# Side-chain changes in a minibinder against a Hymenobacter STAS/SEC14 domain protein

The target was a STAS/SEC14 domain-containing protein from Hymenobacter.

Target sequence: MSPTHHYFSNAVGSVDYVPADGYLYLHWSGVPMTGPEFRALYIHAHNLLRRYPLRGILADHRAMPAAPAPADRDWLLNTWLPAVLADTHFARYAVVPTLEPAHRLHTPAVAKQLQRAITAAFFEDIPPAVDWLLAEPTGPAST

Starting minibinder sequence: MKGEVYFEAKKKKSFLAAIAYFISMFPKGDPKKIYKRLKKYMKEEDGKYYLRLNKEELEEVLN

Structure prediction before any mutation:
Amino acid sequence: MSPTHHYFSNAVGSVDYVPADGYLYLHWSGVPMTGPEFRALYIHAHNLLRRYPLRGILADHRAMPAAPAPADRDWLLNTWLPAVLADTHFARYAVVPTLEPAHRLHTPAVAKQLQRAITAAFFEDIPPAVDWLLAEPTGPAST
Amino acid sequence: MKGEVYFEAKKKKSFLAAIAYFISMFPKGDPKKIYKRLKKYMKEEDGKYYLRLNKEELEEVLN
Repeated sequence: MSPTHHYFSNAVGSVDYVPADGYLYLHWSGVPMTGPEFRALYIHAHNLLRRYPLRGILADHRAMPAAPAPADRDWLLNTWLPAVLADTHFARYAVVPTLEPAHRLHTPAVAKQLQRAITAAFFEDIPPAVDWLLAEPTGPAST
Repeated sequence: MKGEVYFEAKKKKSFLAAIAYFISMFPKGDPKKIYKRLKKYMKEEDGKYYLRLNKEELEEVLN
């Protein structure tokens, strides 16, 4: 089991990383969030992705207390994500989604970026998400 | 590999919830048609549900 290092946290969440396994771990506290607190987690995630050659993000959304405000969601998709793709090694997005439909992060722009820029995988728990982040991407030969 | 998507869960409820989450990301599409197309890629094996799409399969499912 590779050690996890703490990088940043605030009242609403935490950004940790596992440098031996090459991924960032983003998770939420369950505390209702403000726009600045939401954006701060992602700003620090971007700084971490630039500082270390991490190819993966493990996004644990199970405790996410609400969908972000529309302006913060738009900032994430239109500002944050293009910037991350431009100057980091980010390529693999593993999600443990919230089961609460009202808390989901939804936009048409996310769909387009997933089709063109990164691979994504969705899991019910952390261990299989980590296994996927450690494995090579499956190609056409996978059954 | 751009466009590749994977789903895995032990519980059918969690698996279908992840699929619904994914489908909701494509508001221009017809969710019932997308789900129907995804069904042929769904597998159940060793107590797990899973689904894998490469780039070409994903484009086909969404269009």

All structures and binding effects described here were computed, and would have to be confirmed by experiment.

## p.Ala17Ser

The change p.Ala17Ser, in the binder's first helix, was predicted to be damaging. Ala17 had only grazed the target's Leu99 and Arg104, and the mutant could not be placed reliably on the target. A hydroxyl may have been poorly accommodated beside the nonpolar leucine. The starting sequence remained the working design.

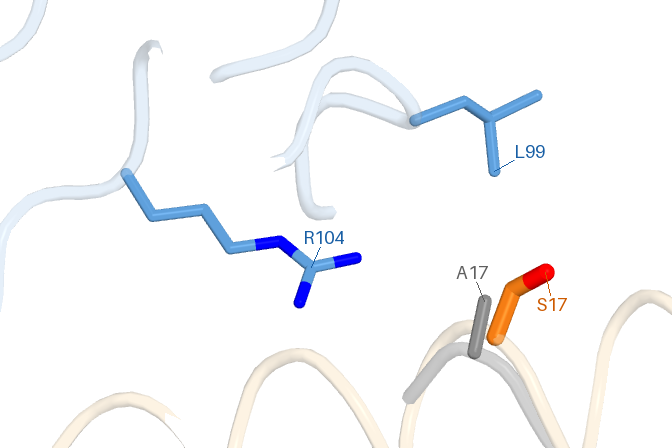
The p.Ala17Ser change is shown with the old side chain in gray, the new one in orange and the target's Leu99 and Arg104 in blue. Dashes in these pictures mark polar contacts in a single prediction; the discussion ignores those that don't recur across predictions.

## p.Glu8Phe

With p.Glu8Phe, in the first strand, the mutant was expected to be a weaker binder. Glu8 had hydrogen-bonded backbone to backbone with the target's Phe122 and rested against Phe123. An aromatic ring might seem a natural neighbour for these residues, but no dependable binding arrangement emerged, and glutamate was kept.

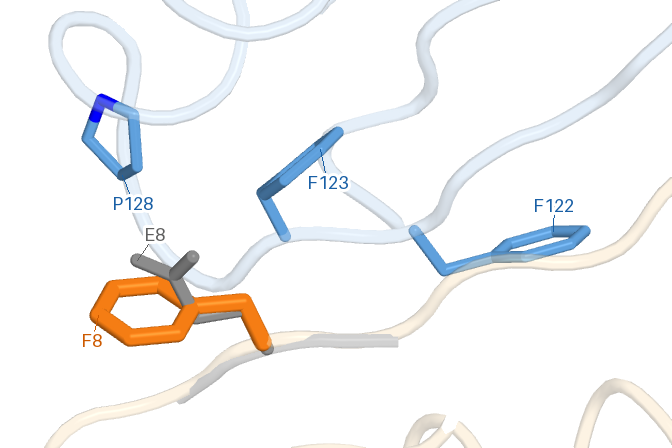
The p.Glu8Phe mutant is overlaid on the earlier design's pose, beside target Phe122, Phe123 and Pro128.

## p.Glu8Ile

A predicted loss also followed p.Glu8Ile. Isoleucine generally suits strands, yet the model no longer supported the contacts with the target's Phe122 and Phe123 with any confidence. Since both an aromatic and a branched hydrophobe fared worse, the site may have preferred a flexible, polar side chain.

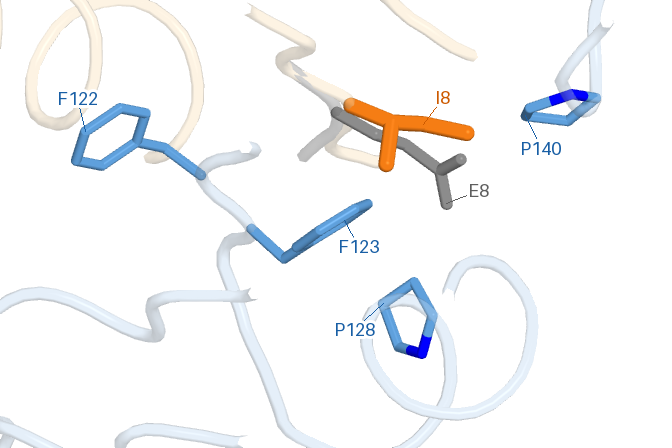
The p.Glu8Ile change is shown near target Phe122, Phe123, Pro128 and Pro140.

## p.Phe7Arg

The neighbouring strand change, p.Phe7Arg, was predicted to be damaging. Phe7 had lain against the target's Phe122, whereas the mutant's position was uncertain. A charged side chain was probably a poor partner for this hydrophobic ring.

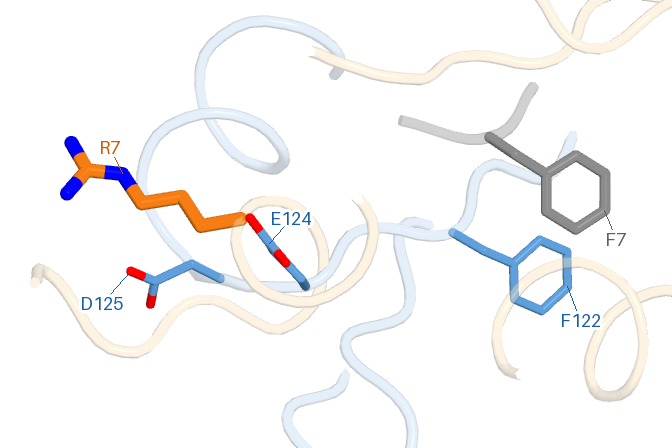
The p.Phe7Arg mutant is overlaid on the earlier design's pose, with target Phe122, Glu124 and Asp125.

## p.Ser14Gly, p.Met25Gln and p.Glu59Asp

Together, p.Ser14Gly, p.Met25Gln and p.Glu59Asp produced a large predicted loss. In the first helix, Ser14 had hydrogen-bonded to the target's Glu124, and Met25 had touched its Val110, Ala111 and Phe122. Glu59, in the third helix, had made no lasting contact. The mutant had no well-defined binding mode. Glycine removed a hydrogen-bonding hydroxyl and tends to destabilize helices, but the loss could not be assigned to any one change.

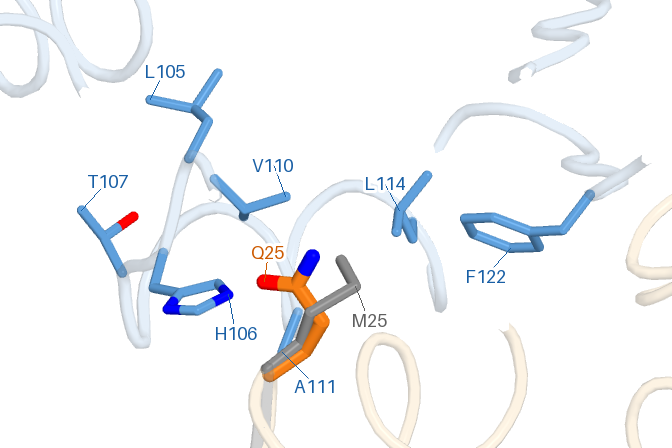
The p.Met25Gln change is shown in the mutant overlaid on the earlier design's pose, among target Leu105, His106, Thr107, Val110, Ala111, Leu114 and Phe122.

## p.Tyr6Ile

A weaker binder was expected from p.Tyr6Ile. Tyr6 had joined the binder's first strand to the target through backbone hydrogen bonds with Ala120 and Phe122, while also lying against the target's Ala121, Phe123 and Trp132. With isoleucine, the complex was not confidently predicted. The shorter side chain probably could not cover the same aromatic surface.

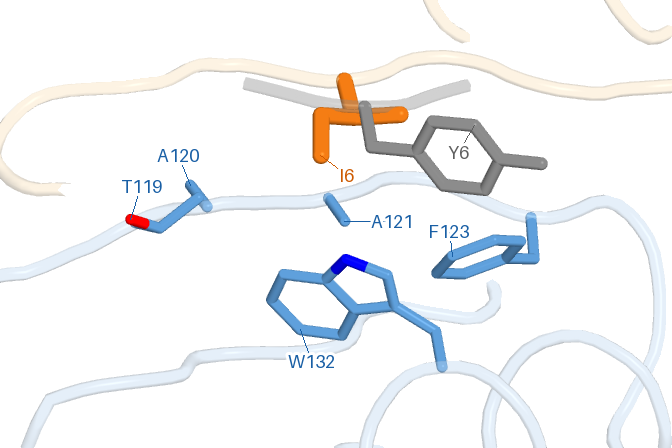
The p.Tyr6Ile change is shown against target Thr119, Ala120, Ala121, Phe123 and Trp132.

## p.Ala9Lys

The p.Ala9Lys mutant was predicted to be a much weaker binder. Ala9, in the first strand, had sat against the target's Glu124. Lysine could in principle have formed a salt bridge there, but the mutant found no convincing position. The site may have lacked room for a long side chain, whatever its charge.

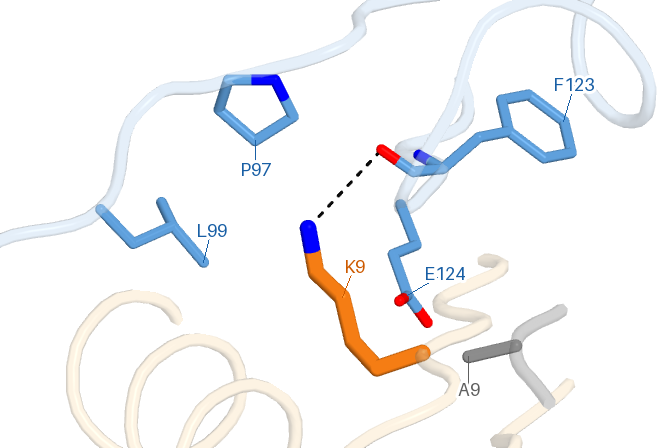
The p.Ala9Lys change is shown near target Pro97, Leu99, Phe123 and Glu124.

## p.Ser14Leu

For p.Ser14Leu the prediction was a loss. Leucine could not reproduce the side-chain hydrogen bond from Ser14 to the target's Glu124, and the docking became uncertain. As leucine suits helices, this result and the earlier glycine-containing mutant were both consistent with a need for the serine hydroxyl.

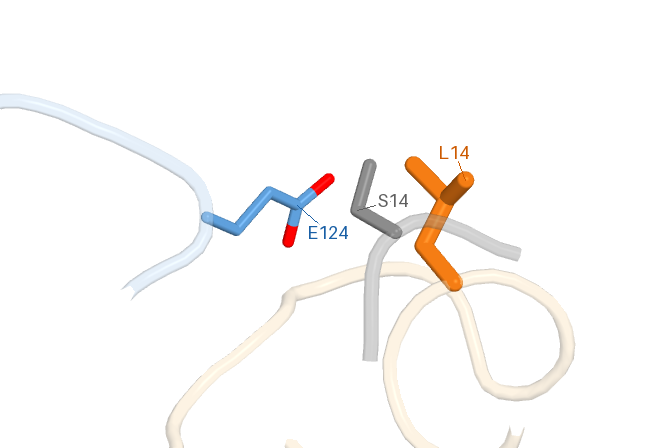
The p.Ser14Leu change is shown beside target Glu124.

## p.Phe7Leu, p.Ala17Gly and p.Tyr21Trp

The combination of p.Phe7Leu, p.Ala17Gly and p.Tyr21Trp was predicted to be damaging. Phe7 had met the target's Phe122, Ala17 had brushed its Leu99 and Arg104, and Tyr21, in the first helix, had leaned on its Arg104 and Phe122. No trustworthy complex was obtained. Crowding by tryptophan or loosening of the helix by glycine was plausible, but the effects could not be separated. The working design was still the starting sequence.

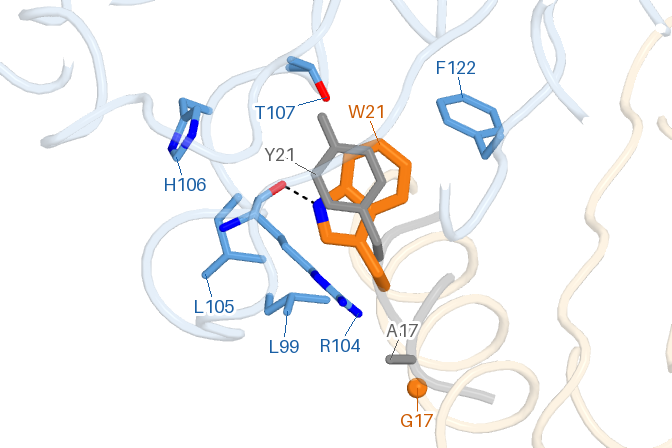
The p.Tyr21Trp and p.Ala17Gly changes are shown with target Leu99, Arg104, Leu105, His106, Thr107 and Phe122.

## p.Glu59Asp

On its own, p.Glu59Asp was predicted to be advantageous, and the mutant became the working design. Neither acidic residue made steady contact with the target from the third helix, and the binder's Pro27 lost its contact with the target's Pro108. The contacts therefore did not explain the gain. The result did suggest that Asp59 had not caused the earlier loss alongside Gly14 and Gln25.

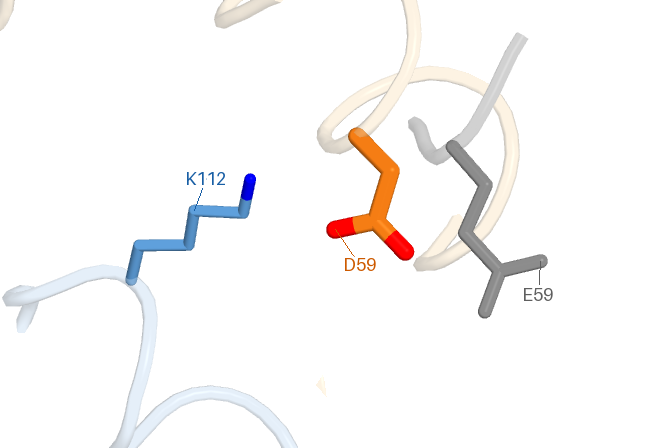
The p.Glu59Asp change is shown with target Lys112.

## p.Ala18Leu

Adding p.Ala18Leu in the first helix gave a predicted gain. Ala18 had scarcely reached the target's Pro97 and Phe122, whereas leucine settled against both and extended to Phe123. The larger side chain probably filled a hydrophobic space that alanine had left open. Although the backbone of the binder's Lys11 lost its hydrogen bond to the target's Glu124, the change was carried forward.

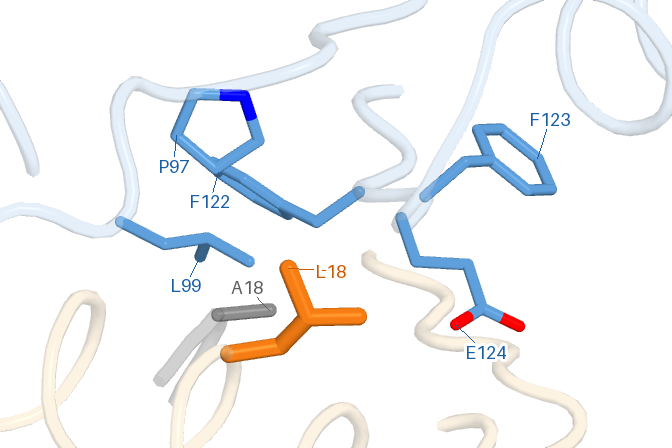
The p.Ala18Leu change is shown among target Pro97, Leu99, Phe122, Phe123 and Glu124.

## p.Arg52Thr

The change p.Arg52Thr was predicted to be tolerated, with essentially no effect on binding. Neither residue engaged the target consistently from this position in the third strand, which fitted the neutral result. The working design retained arginine.

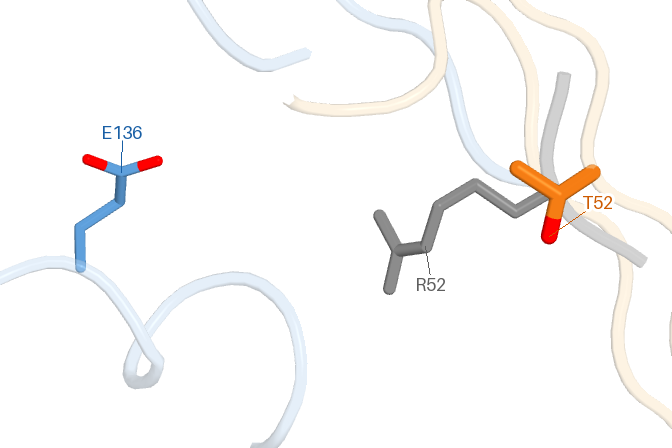
The p.Arg52Thr change is shown with target Glu136.

## p.Tyr6Met

The p.Tyr6Met mutant was expected to be a weaker binder and was not retained. Methionine preserved the backbone hydrogen bonds to the target's Ala120 and Phe122 and still touched its Ala121, Phe123 and Trp132, so no missing partner accounted for the loss. Taken with the isoleucine result, this suggested that a flat, rigid ring fitted the surface better than a non-aromatic hydrophobe.

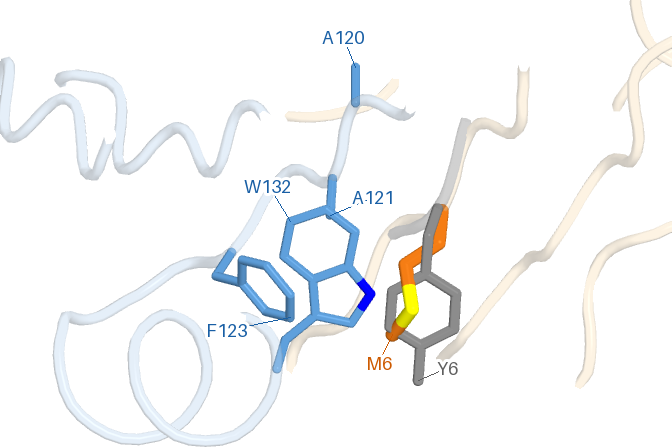
The p.Tyr6Met change is shown against target Ala120, Ala121, Phe123 and Trp132.

## p.Phe7Trp

Enlarging the adjacent ring through p.Phe7Trp brought a predicted loss. Tryptophan kept the contact with the target's Phe122, but the binder's Leu18 lost its own contact with that residue, while the binder's Phe26 gained one with the target's Pro108. The bulkier ring may have disturbed the seating of the first helix. Phe7 stayed in the working design.

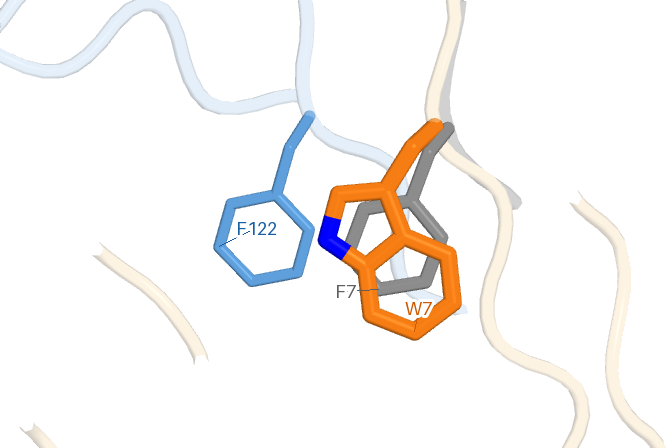
The p.Phe7Trp change is shown beside target Phe122.

## p.Tyr21Val

A stronger binder was expected from p.Tyr21Val, which was adopted into the working design. By this stage Tyr21 lay against the target's Pro97 and Phe122; valine kept Pro97 and contacted Arg104 in place of Phe122. With Leu18 about a helical turn away, a compact side chain may have let the helix sit more comfortably. That reading was compatible with the earlier loss in the mutant containing Trp21.

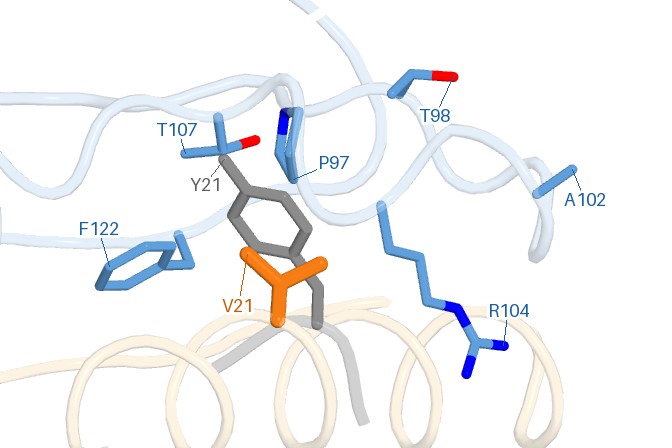
The p.Tyr21Val change is shown with target Pro97, Thr98, Ala102, Arg104, Thr107 and Phe122.

## p.Lys2Pro, p.Phe7Ile and p.Met25Gln

Introduced together, p.Lys2Pro, p.Phe7Ile and p.Met25Gln were predicted to be advantageous, and all three entered the working design. In the N-terminal loop, Lys2 had only skimmed target residues Gln115 to Thr119, whereas proline rested on Ala117. Ile7 maintained the contact with the target's Phe122, although the binder's Val5 lost touch with that ring.

Met25 had been lying against the target's Ala111, Lys112 and Phe122. Glutamine instead touched Ala109 and Ala111 and hydrogen-bonded to the backbone of Val110 and Ala111, polar groups that an amide is well suited to satisfy. No single change could be credited with the gain. Gln25 had also been present in the large loss with Gly14, so its value may have depended on the surrounding sequence.

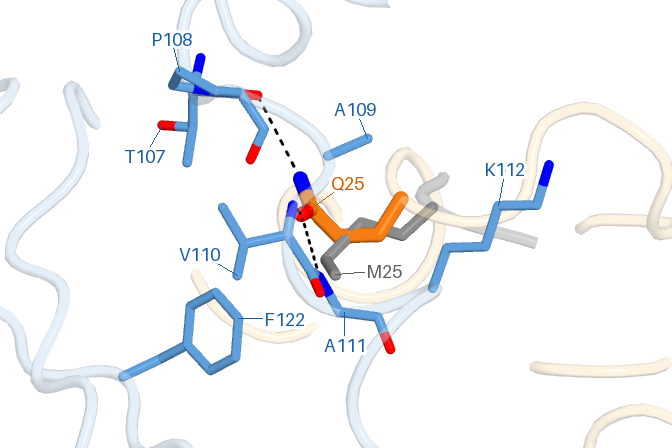
The p.Met25Gln change is shown with target Thr107, Pro108, Ala109, Val110, Ala111, Lys112 and Phe122.

## p.Met1Arg

At the N-terminus, p.Met1Arg was predicted to be tolerated, bringing neither a clear gain nor a clear loss. Arginine kept the backbone hydrogen bond to the target's Thr119 but lacked methionine's contact with Thr143, which therefore seemed to matter little. Methionine was retained.

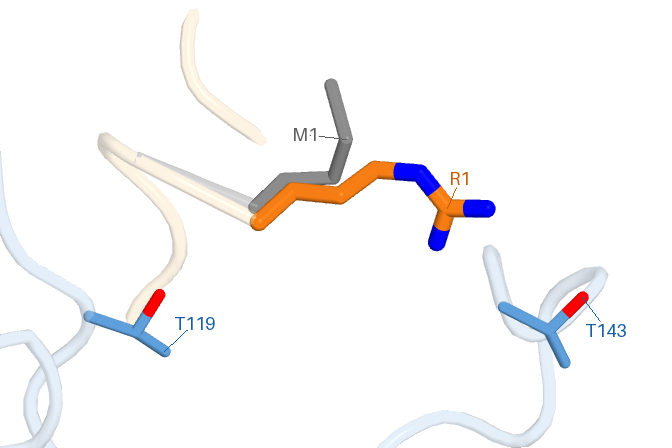
The p.Met1Arg change is shown near target Thr119 and Thr143.

## p.Pro2Arg

The change p.Pro2Arg was predicted to be damaging and was not kept. Proline's firm contact with the target's Ala117 faded to a marginal one. The binder's Met1 lost its hydrogen bond to the target's Thr119, and its Gln25 lost contact with the target's Ala109, although its Glu4 gained contact with Thr119. Proline's rigidity may have organized the loop better than a flexible arginine, and perhaps the original lysine.

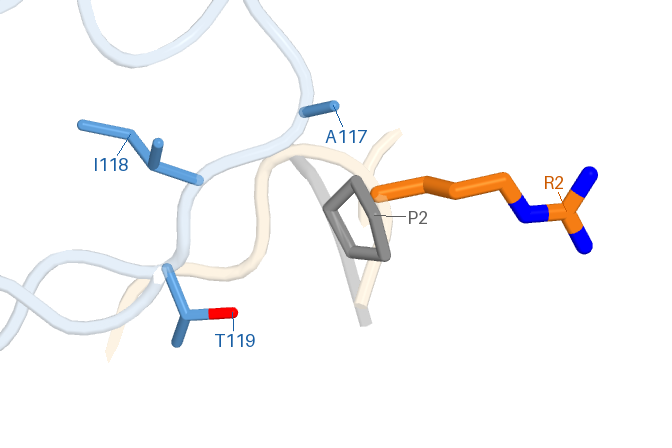
The p.Pro2Arg change is shown beside target Ala117, Ile118 and Thr119.

## The final design and the target's preferences

The best design carried p.Lys2Pro, p.Phe7Ile, p.Ala18Leu, p.Tyr21Val, p.Met25Gln and p.Glu59Asp. It was expected to be a much stronger binder than the starting sequence, and its interface was modelled with confidence.

Final minibinder sequence: MPGEVYIEAKKKKSFLALIAVFISQFPKGDPKKIYKRLKKYMKEEDGKYYLRLNKEELDEVLN

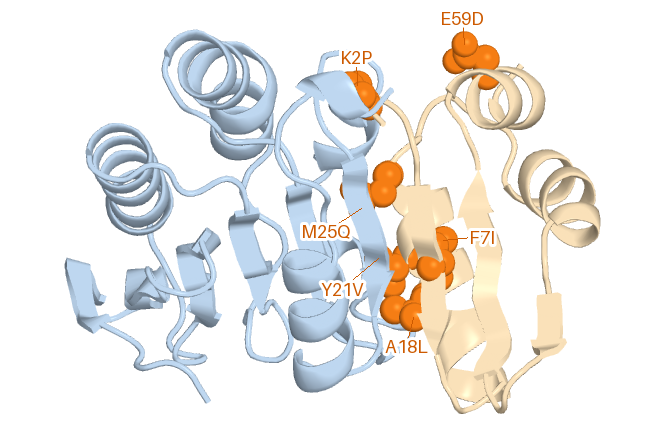
The whole final complex is shown with the target in pale blue, the binder in pale orange and the side chains that differ from the start as orange spheres.

The predictions favored a binder that paired its backbone with the target's strand, through Glu4, Tyr6 and Glu8 opposite target Ala120 and Phe122. Binder position 6 preferred tyrosine against the target's Phe123 and Trp132, and position 8 preferred glutamate to either hydrophobe tried. Beside the target's Glu124, the small binder residues Ala9 and hydrogen-bonding Ser14 were favored.

The target's Phe122 was the hydrophobic centre, surrounded in the final model by the binder's Ile7, Leu18, Val21 and Phe22. The predictions favored a medium-sized hydrophobe at position 7, leucine at 18 reaching toward the target's Pro97 and Leu99, alanine at 17 and compact valine at 21. At the edges they favored proline at 2 and, less certainly because it was never tested alone, glutamine at 25 against the target's backbone. Asp59 was favored for reasons the contacts did not reveal.

The choices to avoid, according to the predictions, were isoleucine or methionine at binder position 6, arginine or tryptophan at 7, phenylalanine or isoleucine at 8, leucine at 14, serine at 17, arginine at 2 and, most markedly among the single changes, lysine at 9.